# Fitting an antibody to ribosomal protein uS10

This site on small ribosomal subunit protein uS10, from Fusobacterium nucleatum subsp. nucleatum, poses a mixed chemical problem. Hydrophobic side chains lie between a helix and a strand, bordered by charged groups and exposed backbone. A binder has to cover the greasy surface while compensating the polar groups for the water they lose.

Target sequence: MASNKLRIYLKAYDHTLLDESAKRIAESAKKSGAIVAGPMPLPTKIRKYTVLRSVHVNKDSREQFEMRVHRRMIELVNSTDKAISSLTSVHLPAGVGIEIKQV

Starting antibody Fv: VH: QVQLQQSGPRLVRPSQTLSLTCAISGDSISTGGIAWSWIRQSPSRGLEWLGRTHFKNPLENKYAVSVESRITVNPDTSRNQFTLQLNSVTPEDTALYYCAREVVKKILSGYLDYWGQGTLVTVSS VL: QSALTQPASVSGSPGQSITISCTGTSSDVGSGLPIHWYQQHPDKAPKVLLYENSKRASGVSSRFSGSKSGNTASLTISGLQAEDQADYHCQSLTLSTRVVFGGGTKLTVL

Folding the sequences together gives this model.
Amino acid sequence: MASNKLRIYLKAYDHTLLDESAKRIAESAKKSGAIVAGPMPLPTKIRKYTVLRSVHVNKDSREQFEMRVHRRMIELVNSTDKAISSLTSVHLPAGVGIEIKQV
Amino acid sequence: QVQLQQSGPRLVRPSQTLSLTCAISGDSISTGGIAWSWIRQSPSRGLEWLGRTHFKNPLENKYAVSVESRITVNPDTSRNQFTLQLNSVTPEDTALYYCAREVVKKILSGYLDYWGQGTLVTVSS
Amino acid sequence: QSALTQPASVSGSPGQSITISCTGTSSDVGSGLPIHWYQQHPDKAPKVLLYENSKRASGVSSRFSGSKSGNTASLTISGLQAEDQADYHCQSLTLSTRVVFGGGTKLTVL
Repeated sequence: MASNKLRIYLKAYDHTLLDESAKRIAESAKKSGAIVAGPMPLPTKIRKYTVLRSVHVNKDSREQFEMRVHRRMIELVNSTDKAISSLTSVHLPAGVGIEIKQV
Repeated sequence: QVQLQQSGPRLVRPSQTLSLTCAISGDSISTGGIAWSWIRQSPSRGLEWLGRTHFKNPLENKYAVSVESRITVNPDTSRNQFTLQLNSVTPEDTALYYCAREVVKKILSGYLDYWGQGTLVTVSS
Repeated sequence: QSALTQPASVSGSPGQSITISCTGTSSDVGSGLPIHWYQQHPDKAPKVLLYENSKRASGVSSRFSGSKSGNTASLTISGLQAEDQADYHCQSLTLSTRVVFGGGTKLTVL
């Protein structure tokens, strides 16, 4: 890890689970000595699905479902190698996605 | 004990789709903290991870950059198995293909604790 | 090519200790990321040997140990035995959660 900045991107369908996970990750990074900015929200991605179903024979009844992918970002400055090492001991709950980028 | 049993054709013609199946016993495809991966091995490239499916956390699904435009990994909970589909194959896709169970309980700490027996797939006219 | 670099081969005599190195060579694979190790005998699938740098998989002899310092992980085999002759692969994740393997090391027991 050569950079002094890292960005941690979190995503989930469940915003409560996402915020709890983001808090845990930010706290772990702070304990490792990194300067932590966030968690901060990013634009929610919306995926829409149309279900054409035999249950309602009339064509006037079409149902749409939305899947909202909530997103958060945490930025780490200084001691990023120690922060990454401390994060590898954190359990990621089911339903939360993570990706880390060097800035 | 967890066992992974592979099946699928061993010869595929160029431009066709390579399809392999991995059947799981001793565990469930939906187990939390576990993802299911495909890896291939060739003399020129060694071990090359292709992608994973994580049924309980599909946001952790990921494919290798080298194949991401051509690959799909799909879980099948009713049969407790998962499949590899690799489109538009060329002779460079000739390799020994493995499925594996990937332990993903901790952040950035994934490893492969059980592997299938391997399927040698030749892509040739 | 590989983001993880291993020597192509290592050799030792029965009873000796040998060490196989695995070094991260890109910014995506660095000192904070754990390394895992696999043993692969000829015509067999790889088998997890060590995970998270130093933890032994179930049934793995205490003769196998691992450590990591900076960007370099090490697999040490003490009391080398003939059945240890195999290929050894290291593995990590990238920051984008993709799996990467080293090029592999062929261990020869003389």

All structures and changes in binding described here are computed, not measured. Binder residues carry H: for the heavy chain or L: for the light chain, and target residues have no prefix. Numbering is sequential along each chain.

## Step 1: H:Ile107→Ser, L:Ser31→Asn, L:Leu95→Tyr

In the starting binder, these swaps do not appreciably alter predicted binding. H:Ile107, in CDR-H3, nestles among Ile25, Leu87, Val90, Leu92 and Ile98. Serine gives up most of that packing but hydrogen-bonds to the backbone of Leu87 and Val90, which may compensate. L:Asn31 loses the bond to Asp81, while L:Tyr95 preserves the contacts with Ile100. The starting design stays.

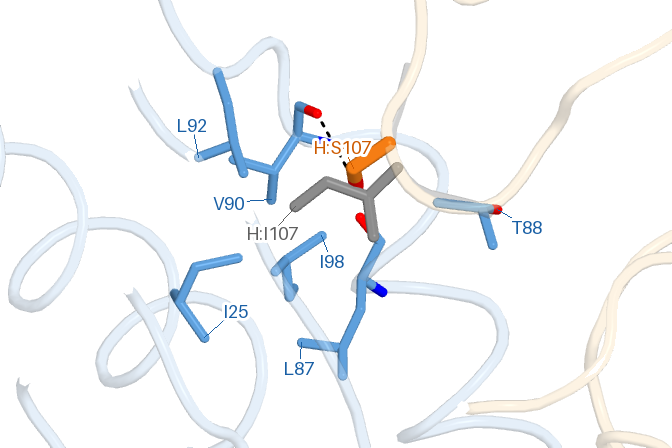
H:Ile107→Ser near Ile25, Leu87, Val90 and Leu92, with the old side chain gray, the new one orange and target residues blue. The close-ups each come from a single predicted structure, whose polar contacts are dashed; the text counts only contacts that most of the models share.

## Step 2: H:Leu59→Gln, H:Lys106→Gly, H:Ser109→Val

Against the best design so far, this set is predicted to be probably worse. In CDR-H2, H:Gln59 leaves Lys11, Ala12 and Tyr13 for Gly95, Val96 and Gly97. H:Gly106 has no side chain to lay against His91. These losses may outweigh the new contact between H:Val109 and Thr88, and the set is dropped.

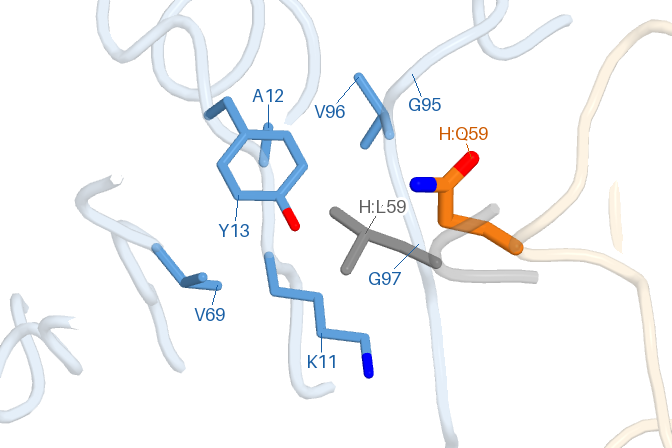
H:Leu59→Gln with Lys11 to Tyr13 and Gly95 to Gly97.

## Step 3: H:Lys105→Pro

With this single swap, predicted affinity worsens. H:Lys105 forms a backbone-to-backbone hydrogen bond with Leu92, whereas the proline backbone bonds to His91. The neighbouring CDR-H3 residues also lose packing against His91, Leu87 and Ile100, suggesting that the rigid ring shifts the loop in this setting. Lysine stays.

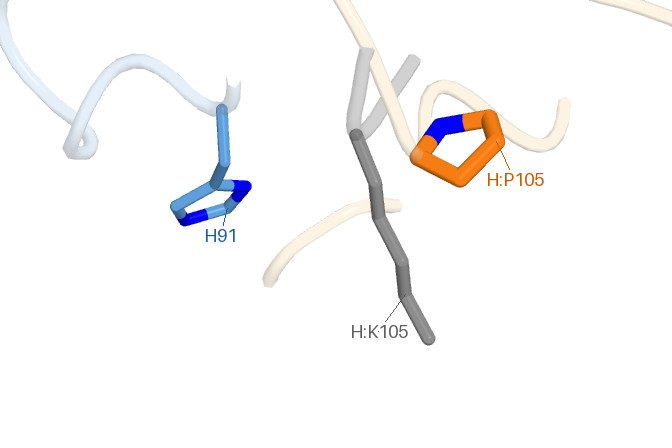
H:Lys105→Pro beside His91.

## Step 4: H:Glu60→Leu, L:Gly30→Arg

This pair strengthens modelled binding. In CDR-L1, L:Gly30 has no lasting contact with the target. Arginine reaches out to form a salt bridge with Asp81, hydrogen-bond to Thr80 and Gln102, and lie against Ile84. Its hydrocarbon stem and charged tip suit a helix that is both greasy and acidic here.

H:Leu60 trades contact with Gly97 and a bond to the Ile98 backbone for packing against Leu92. Arginine looks the likelier contributor, though this step cannot separate them. Both are carried forward.

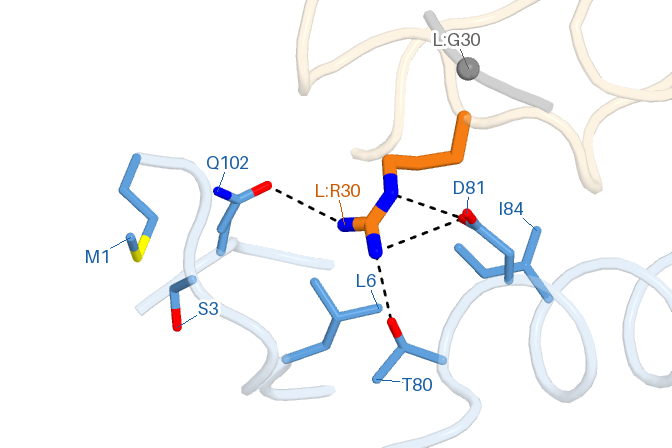
L:Gly30→Arg with Thr80, Asp81, Ile84 and Gln102.

## Step 5: H:Lys106→Arg

When the binder takes this swap, its predicted affinity holds steady. Lysine now only grazes the target, while arginine bonds to the Ser89 backbone and rests against His91. The added contacts bring no evident benefit, perhaps because ordering a flexible side chain has a cost. The swap is not kept.

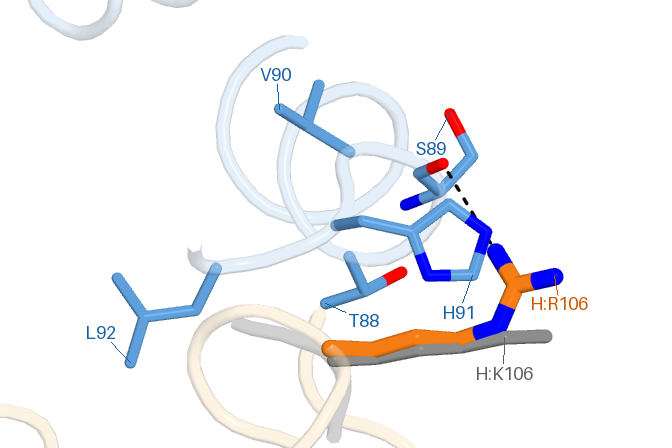
H:Lys106→Arg alongside Thr88 to Leu92.

## Step 6: H:Asn57→Trp, H:Lys106→His

The binder with these swaps is predicted to be comparable to the best design so far. H:Trp57 covers Ala94 and Gly95 but gives up asparagine's bond to the Val96 backbone, plausibly an even trade. H:His106 stays as loosely engaged as lysine. Neither is retained.

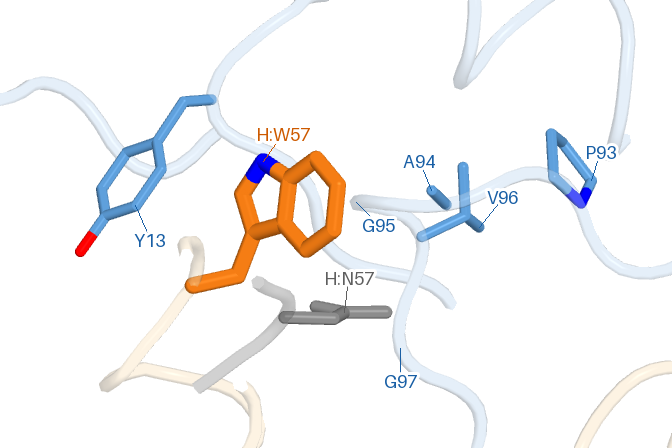
H:Asn57→Trp near Ala94, Gly95 and Val96.

## Step 7: H:Val104→Phe, L:Gly32→Val

In this binder, the pair makes little difference to computed binding. H:Val104 only brushes Leu92, and phenylalanine finds no stable partner. L:Val32 fits more closely than glycine against Asp81, Ile84 and Ser85, but nearby L:Arg30 loses its Thr80 bond and its packing against Asp81, which may cancel the gain. The pair is set aside.

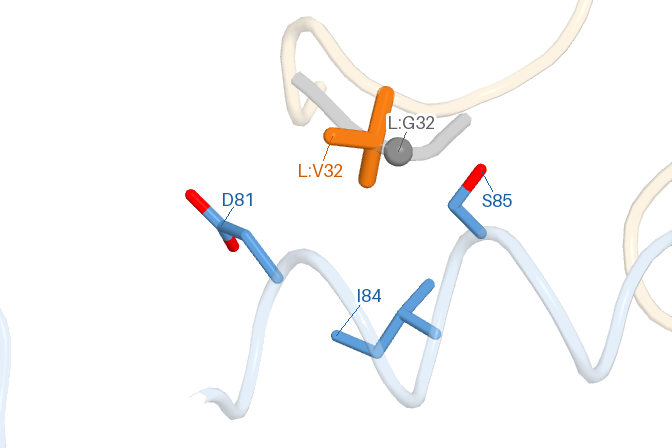
L:Gly32→Val with Asp81, Ile84 and Ser85.

## Step 8: H:Asn57→Ser, L:Arg30→Leu

Compared with the best design so far, this pair is predicted to bind worse. L:Leu30 touches Leu6 and Ile84 but cannot supply arginine's salt bridge or hydrogen bonds. H:Ser57 bonds to the backbone of Gly95 in place of Val96, a milder change. Losing arginine's polar contacts is the likelier cause, and both swaps are discarded.

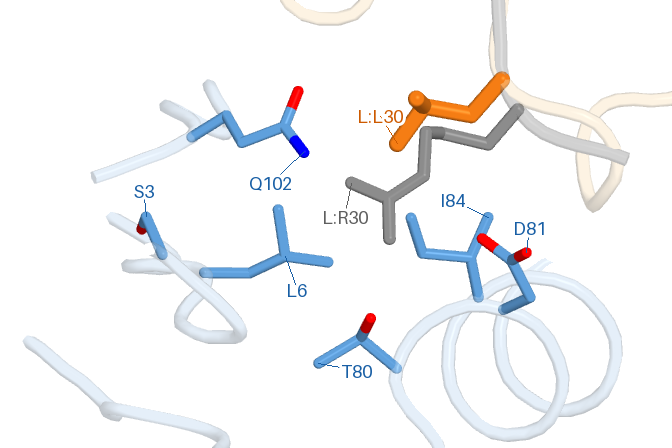
L:Arg30→Leu with Leu6, Thr80, Asp81, Ile84 and Gln102.

## Step 9: H:Lys105→Pro, L:Arg30→Val, L:Ser96→Asn

With these swaps, predicted affinity worsens greatly. Of arginine's partners, L:Val30 keeps only Ile84. H:Pro105 again exchanges the Leu92 backbone bond for one to His91, while L:Asn96 lies against Glu99 as serine does. Disturbing CDR-L1 and CDR-H3 together may explain the size of the loss. Nothing is carried forward.

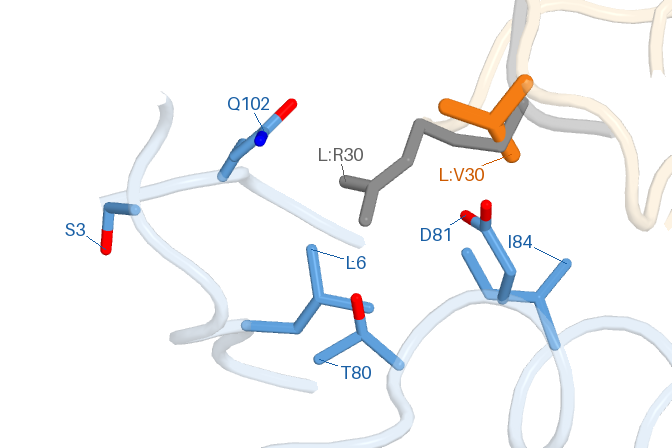
L:Arg30→Val with Thr80, Asp81, Ile84 and Gln102.

## Step 10: H:Ile29→Val, H:Leu60→Glu, L:Ser96→Thr

This set leaves modelled binding about as it is. Neither residue at H:29 engages the target, and L:Thr96 keeps the Glu99 contact. Restored H:Glu60 recovers its bond to the Ile98 backbone while also touching Leu92. That leucine seems dispensable supports arginine as the source of the gain in step 4. The best design so far is unchanged.

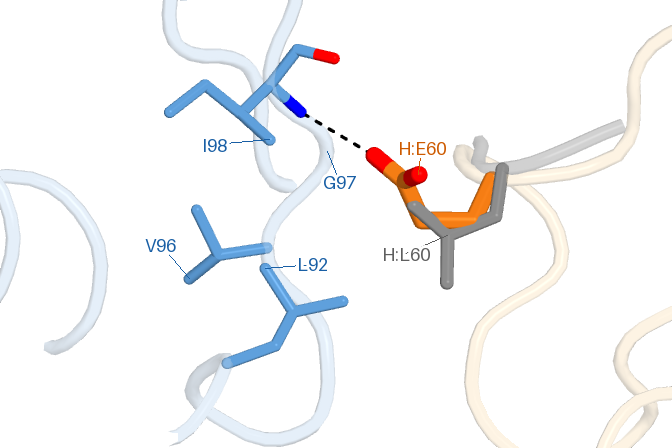
H:Leu60→Glu near Leu92, Gly97 and Ile98.

## Step 11: H:Lys105→Pro, L:Pro34→Lys, L:Ser96→Asn

When the binder is modified this way, its predicted affinity rises. L:Lys34 keeps proline's packing against Thr88 and adds a hydrogen bond to it. This time H:Pro105 preserves the backbone bond with Leu92, while L:Asn96 loosens its contact with Glu99.

The same proline and asparagine appear in step 9, so a swap's company matters. The new Thr88 bond and the intact Leu92 bond offer a plausible explanation, although no swap is isolated. All three are kept.

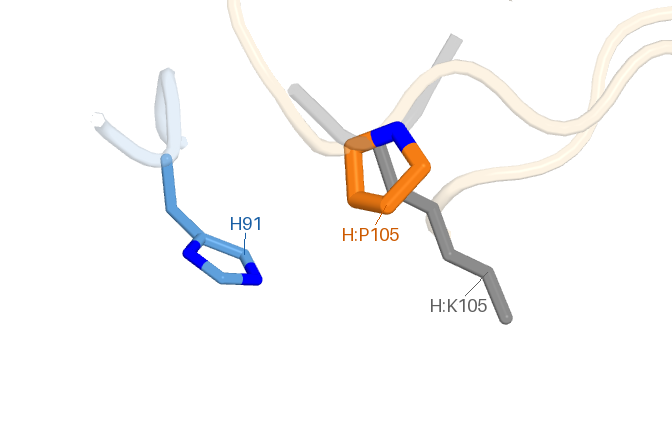
H:Lys105→Pro next to His91.

## Step 12: H:Lys106→Glu, L:Arg30→Tyr, L:Leu95→Phe

In this binder, these swaps sharply reduce predicted binding. The complex cannot be modelled reliably, so the new contacts are unknown. Beforehand, H:Lys106 touches Ser89 and His91, L:Arg30 pairs with Asp81, and L:Leu95 rests against Ile100 and Gln102. The lost salt bridge, the reversed charge or the added bulk could each contribute. The set is rejected.

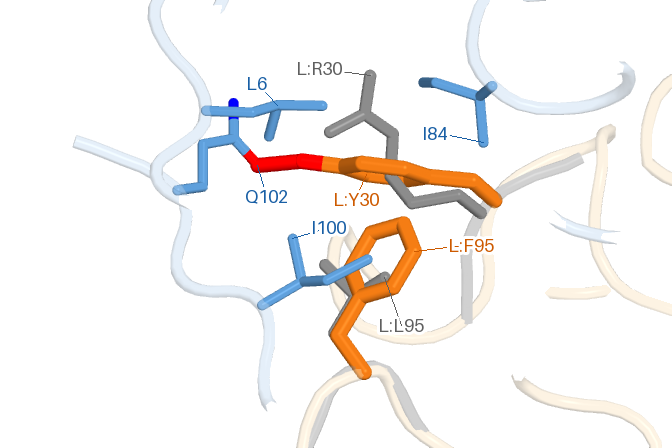
L:Arg30→Tyr and L:Leu95→Phe with Leu6, Ile84, Ile100 and Gln102, the old binder overlaid on the new pose.

## Step 13: H:Ile107→Phe, L:Leu33→Phe, L:Thr97→Glu

Against the best design so far, the prediction for this set is far worse. H:Phe107 loses Leu87 and reaches Pro93, L:Phe33 still meets Ile84, and L:Glu97 gains a bond to the Ile98 backbone. Elsewhere, L:Lys34 loses its Thr88 bond. The rings may fit poorly, or glutamate may be repelled by Glu99, but the contacts do not fully explain so large a fall. None is kept.

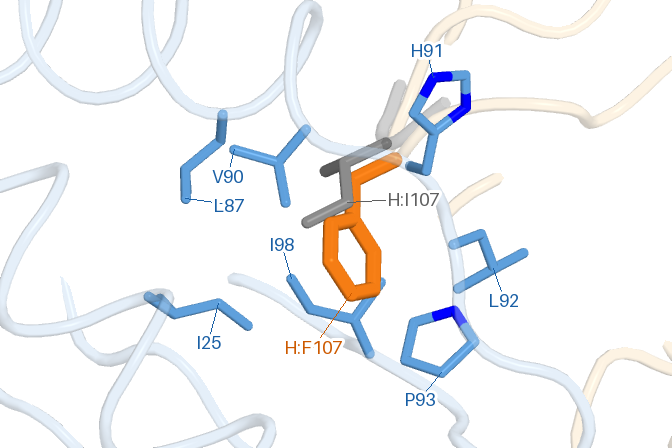
H:Ile107→Phe among Ile25, Leu87, Val90, Leu92, Pro93 and Ile98.

## Step 14: H:Leu59→Phe, L:Arg30→Val

With this pair, predicted affinity is maintained. L:Val30 again forfeits arginine's polar network. H:Phe59, however, extends leucine's contacts with Lys11 and Gly97 to Ala12, Tyr13, Val69, Gly95 and Val96. Broader packing here may offset the loss at the helix, but phenylalanine is not tested alone. The pair is not adopted.

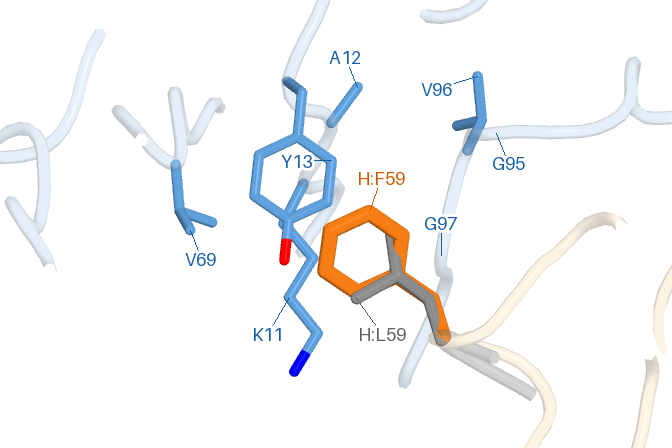
H:Leu59→Phe with Lys11 to Tyr13, Val69 and Gly95 to Gly97.

## Step 15: H:Asn57→Leu, L:Ser31→Asn, L:Lys34→Tyr

These swaps greatly weaken modelled binding. H:Leu57 gains contact with Tyr13 but loses the bond to the Val96 backbone, and L:Tyr34 touches Thr88 without bonding to it. L:Asn31 keeps the Asp81 bond. The bonds from H:Pro105 to Leu92 and from L:Arg30 to Thr80 also vanish, so the cost probably reflects polar losses across the interface. The set is dropped.

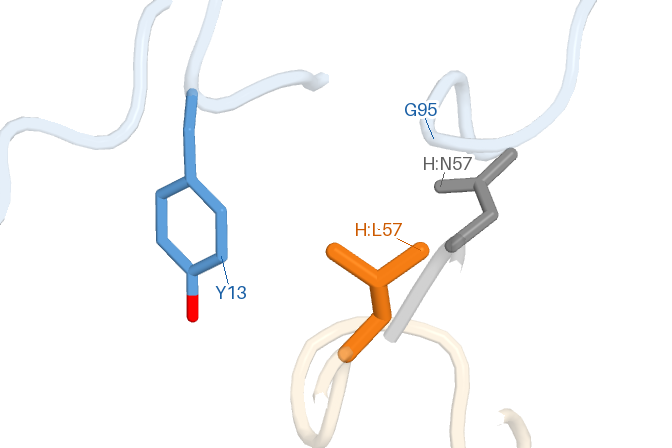
H:Asn57→Leu near Tyr13 and Gly95, the old binder overlaid on the new pose.

## Step 16: H:Ile29→Ser

With this lone change to CDR-H1, the binder's predicted affinity rises. Neither side chain makes lasting contact with the target. Elsewhere, H:Leu59 gains Val69 and H:Asn57 loses its Val96 bond, which does not clearly explain the gain. An indirect effect on loop shape is possible. Serine is carried forward.

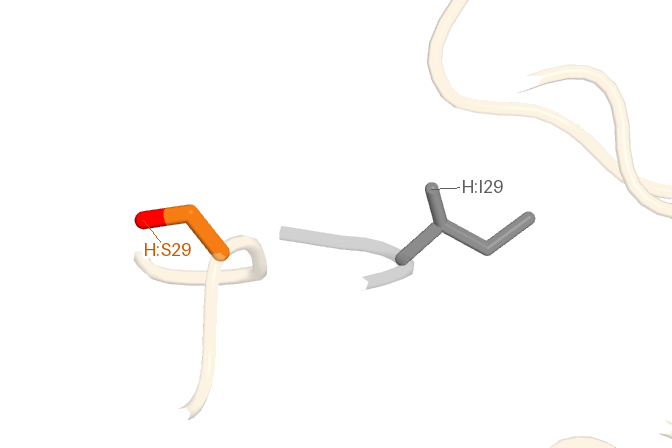
H:Ile29→Ser, the old binder overlaid on the new pose, with no target residue close enough to draw.

## Step 17: H:Leu59→Met, H:Pro105→Tyr

The binder with these swaps is predicted to be weaker than the best design so far. H:Met59 keeps leucine's partners and adds Lys11. H:Tyr105 retains the Leu92 backbone bond and leans on His91, which H:Lys106 no longer does. Losing proline's rigidity might matter, but the contacts give no clear cause. Both are discarded.

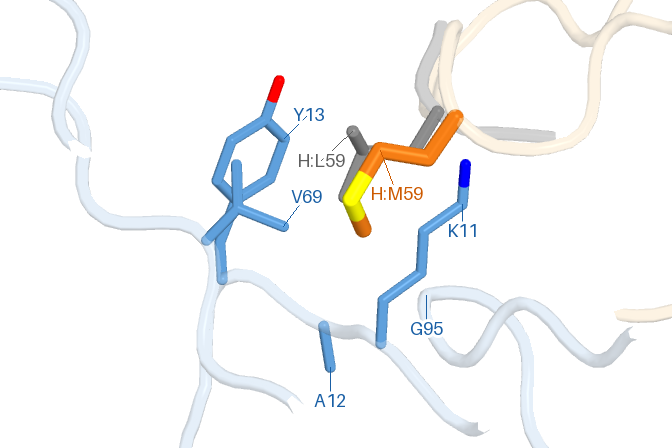
H:Leu59→Met with Lys11, Ala12, Tyr13 and Val69.

## Step 18: H:Leu60→Tyr, H:Lys106→Thr, L:Arg30→Val

In this binder, the set reduces predicted binding by a large margin. L:Val30 loses Thr80, Asp81 and Gln102, and H:Tyr60 finds no steady partner where leucine skims Val96 and Gly97. H:Thr106 bonds to the Thr88 backbone, but L:Lys34 loses its own bond to that residue. Unlike in step 14, nothing appears to make up for arginine. The set is rejected.

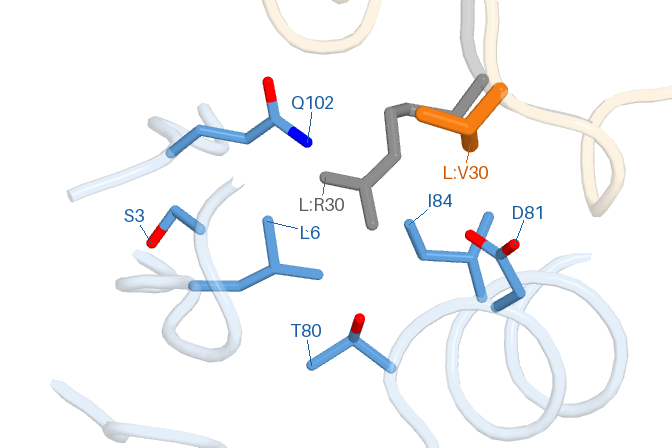
L:Arg30→Val beside Thr80, Asp81, Ile84 and Gln102.

## Step 19: H:Asn57→Gln, H:Pro105→Leu, H:Ile107→Val

Against the best design so far, this set is computed to be roughly equivalent. The shorter H:Val107 loses Ile25 but keeps its other hydrophobic partners and the Val90 backbone bond. H:Leu105 holds the Leu92 bond and adds contact with His91, while H:Gln57 touches Gly95 without asparagine's hydrogen bond. Small gains and losses seem to balance, and the swaps are not kept.

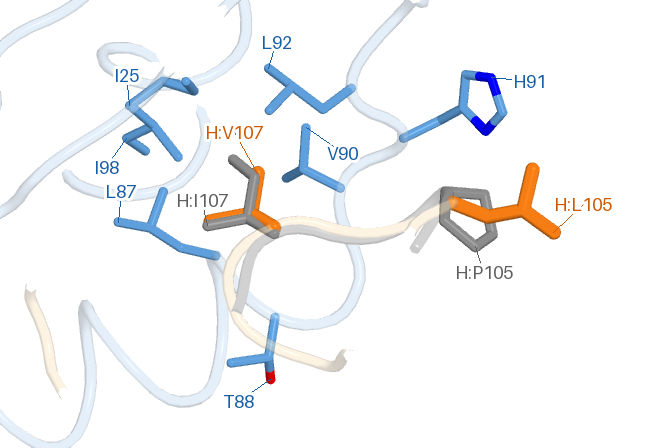
H:Ile107→Val and H:Pro105→Leu with Ile25, Leu87, Val90, His91, Leu92 and Ile98.

## The resulting design

The best design overall comes from step 16: VH: QVQLQQSGPRLVRPSQTLSLTCAISGDSSSTGGIAWSWIRQSPSRGLEWLGRTHFKNPLLNKYAVSVESRITVNPDTSRNQFTLQLNSVTPEDTALYYCAREVVPKILSGYLDYWGQGTLVTVSS VL: QSALTQPASVSGSPGQSITISCTGTSSDVRSGLKIHWYQQHPDKAPKVLLYENSKRASGVSSRFSGSKSGNTASLTISGLQAEDQADYHCQSLTLNTRVVFGGGTKLTVL

It carries H:Ile29→Ser, H:Glu60→Leu, H:Lys105→Pro, L:Gly30→Arg, L:Pro34→Lys and L:Ser96→Asn. It is predicted to bind far better than the start, with a confidently modelled interface.

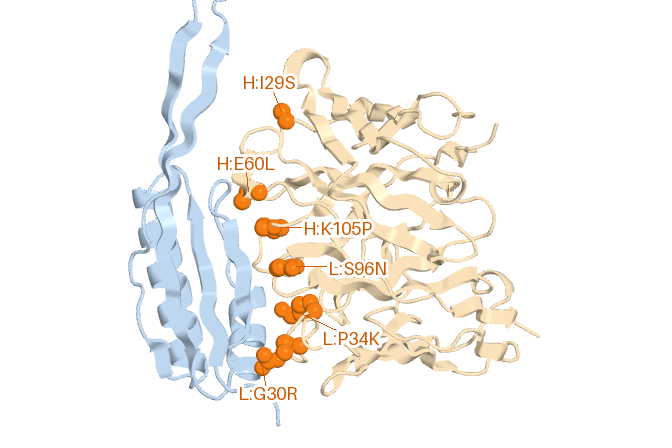
The final complex, with the target pale blue, the binder pale orange and side chains that differ from the start as orange spheres.

## What this target wants from a binder

Along the target's helix, the predictions favor long, positively charged hydrogen-bond donors: arginine at L:30 for Asp81, Thr80 and nearby Gln102, and lysine at L:34 for Thr88. Both arrive with other swaps, so their individual roles are inferred.

At the hydrophobic centre, the favored design places branched H:Ile107 among Ile25, Leu87, Val90, Leu92 and Ile98, with leucines at L:33, L:95 and H:108 covering Ile84 and Ile100. Valine and serine are tolerated at H:107 in the combinations tried. Backbone bonds from H:105, H:107 and L:95 to Leu92, Val90 and Ile100 frame this patch, and proline at H:105 fares well only where the Leu92 bond survives. At the edge, leucine or perhaps phenylalanine suits H:59, and away from the interface serine is favored over isoleucine at H:29.

The predictions argue against removing L:Arg30 without compensation, and against giving up several hydrogen bonds for packing alone. Aromatic rings at H:107, L:30, L:33 and L:34 also call for caution, since each appears only in a combination predicted to bind far worse.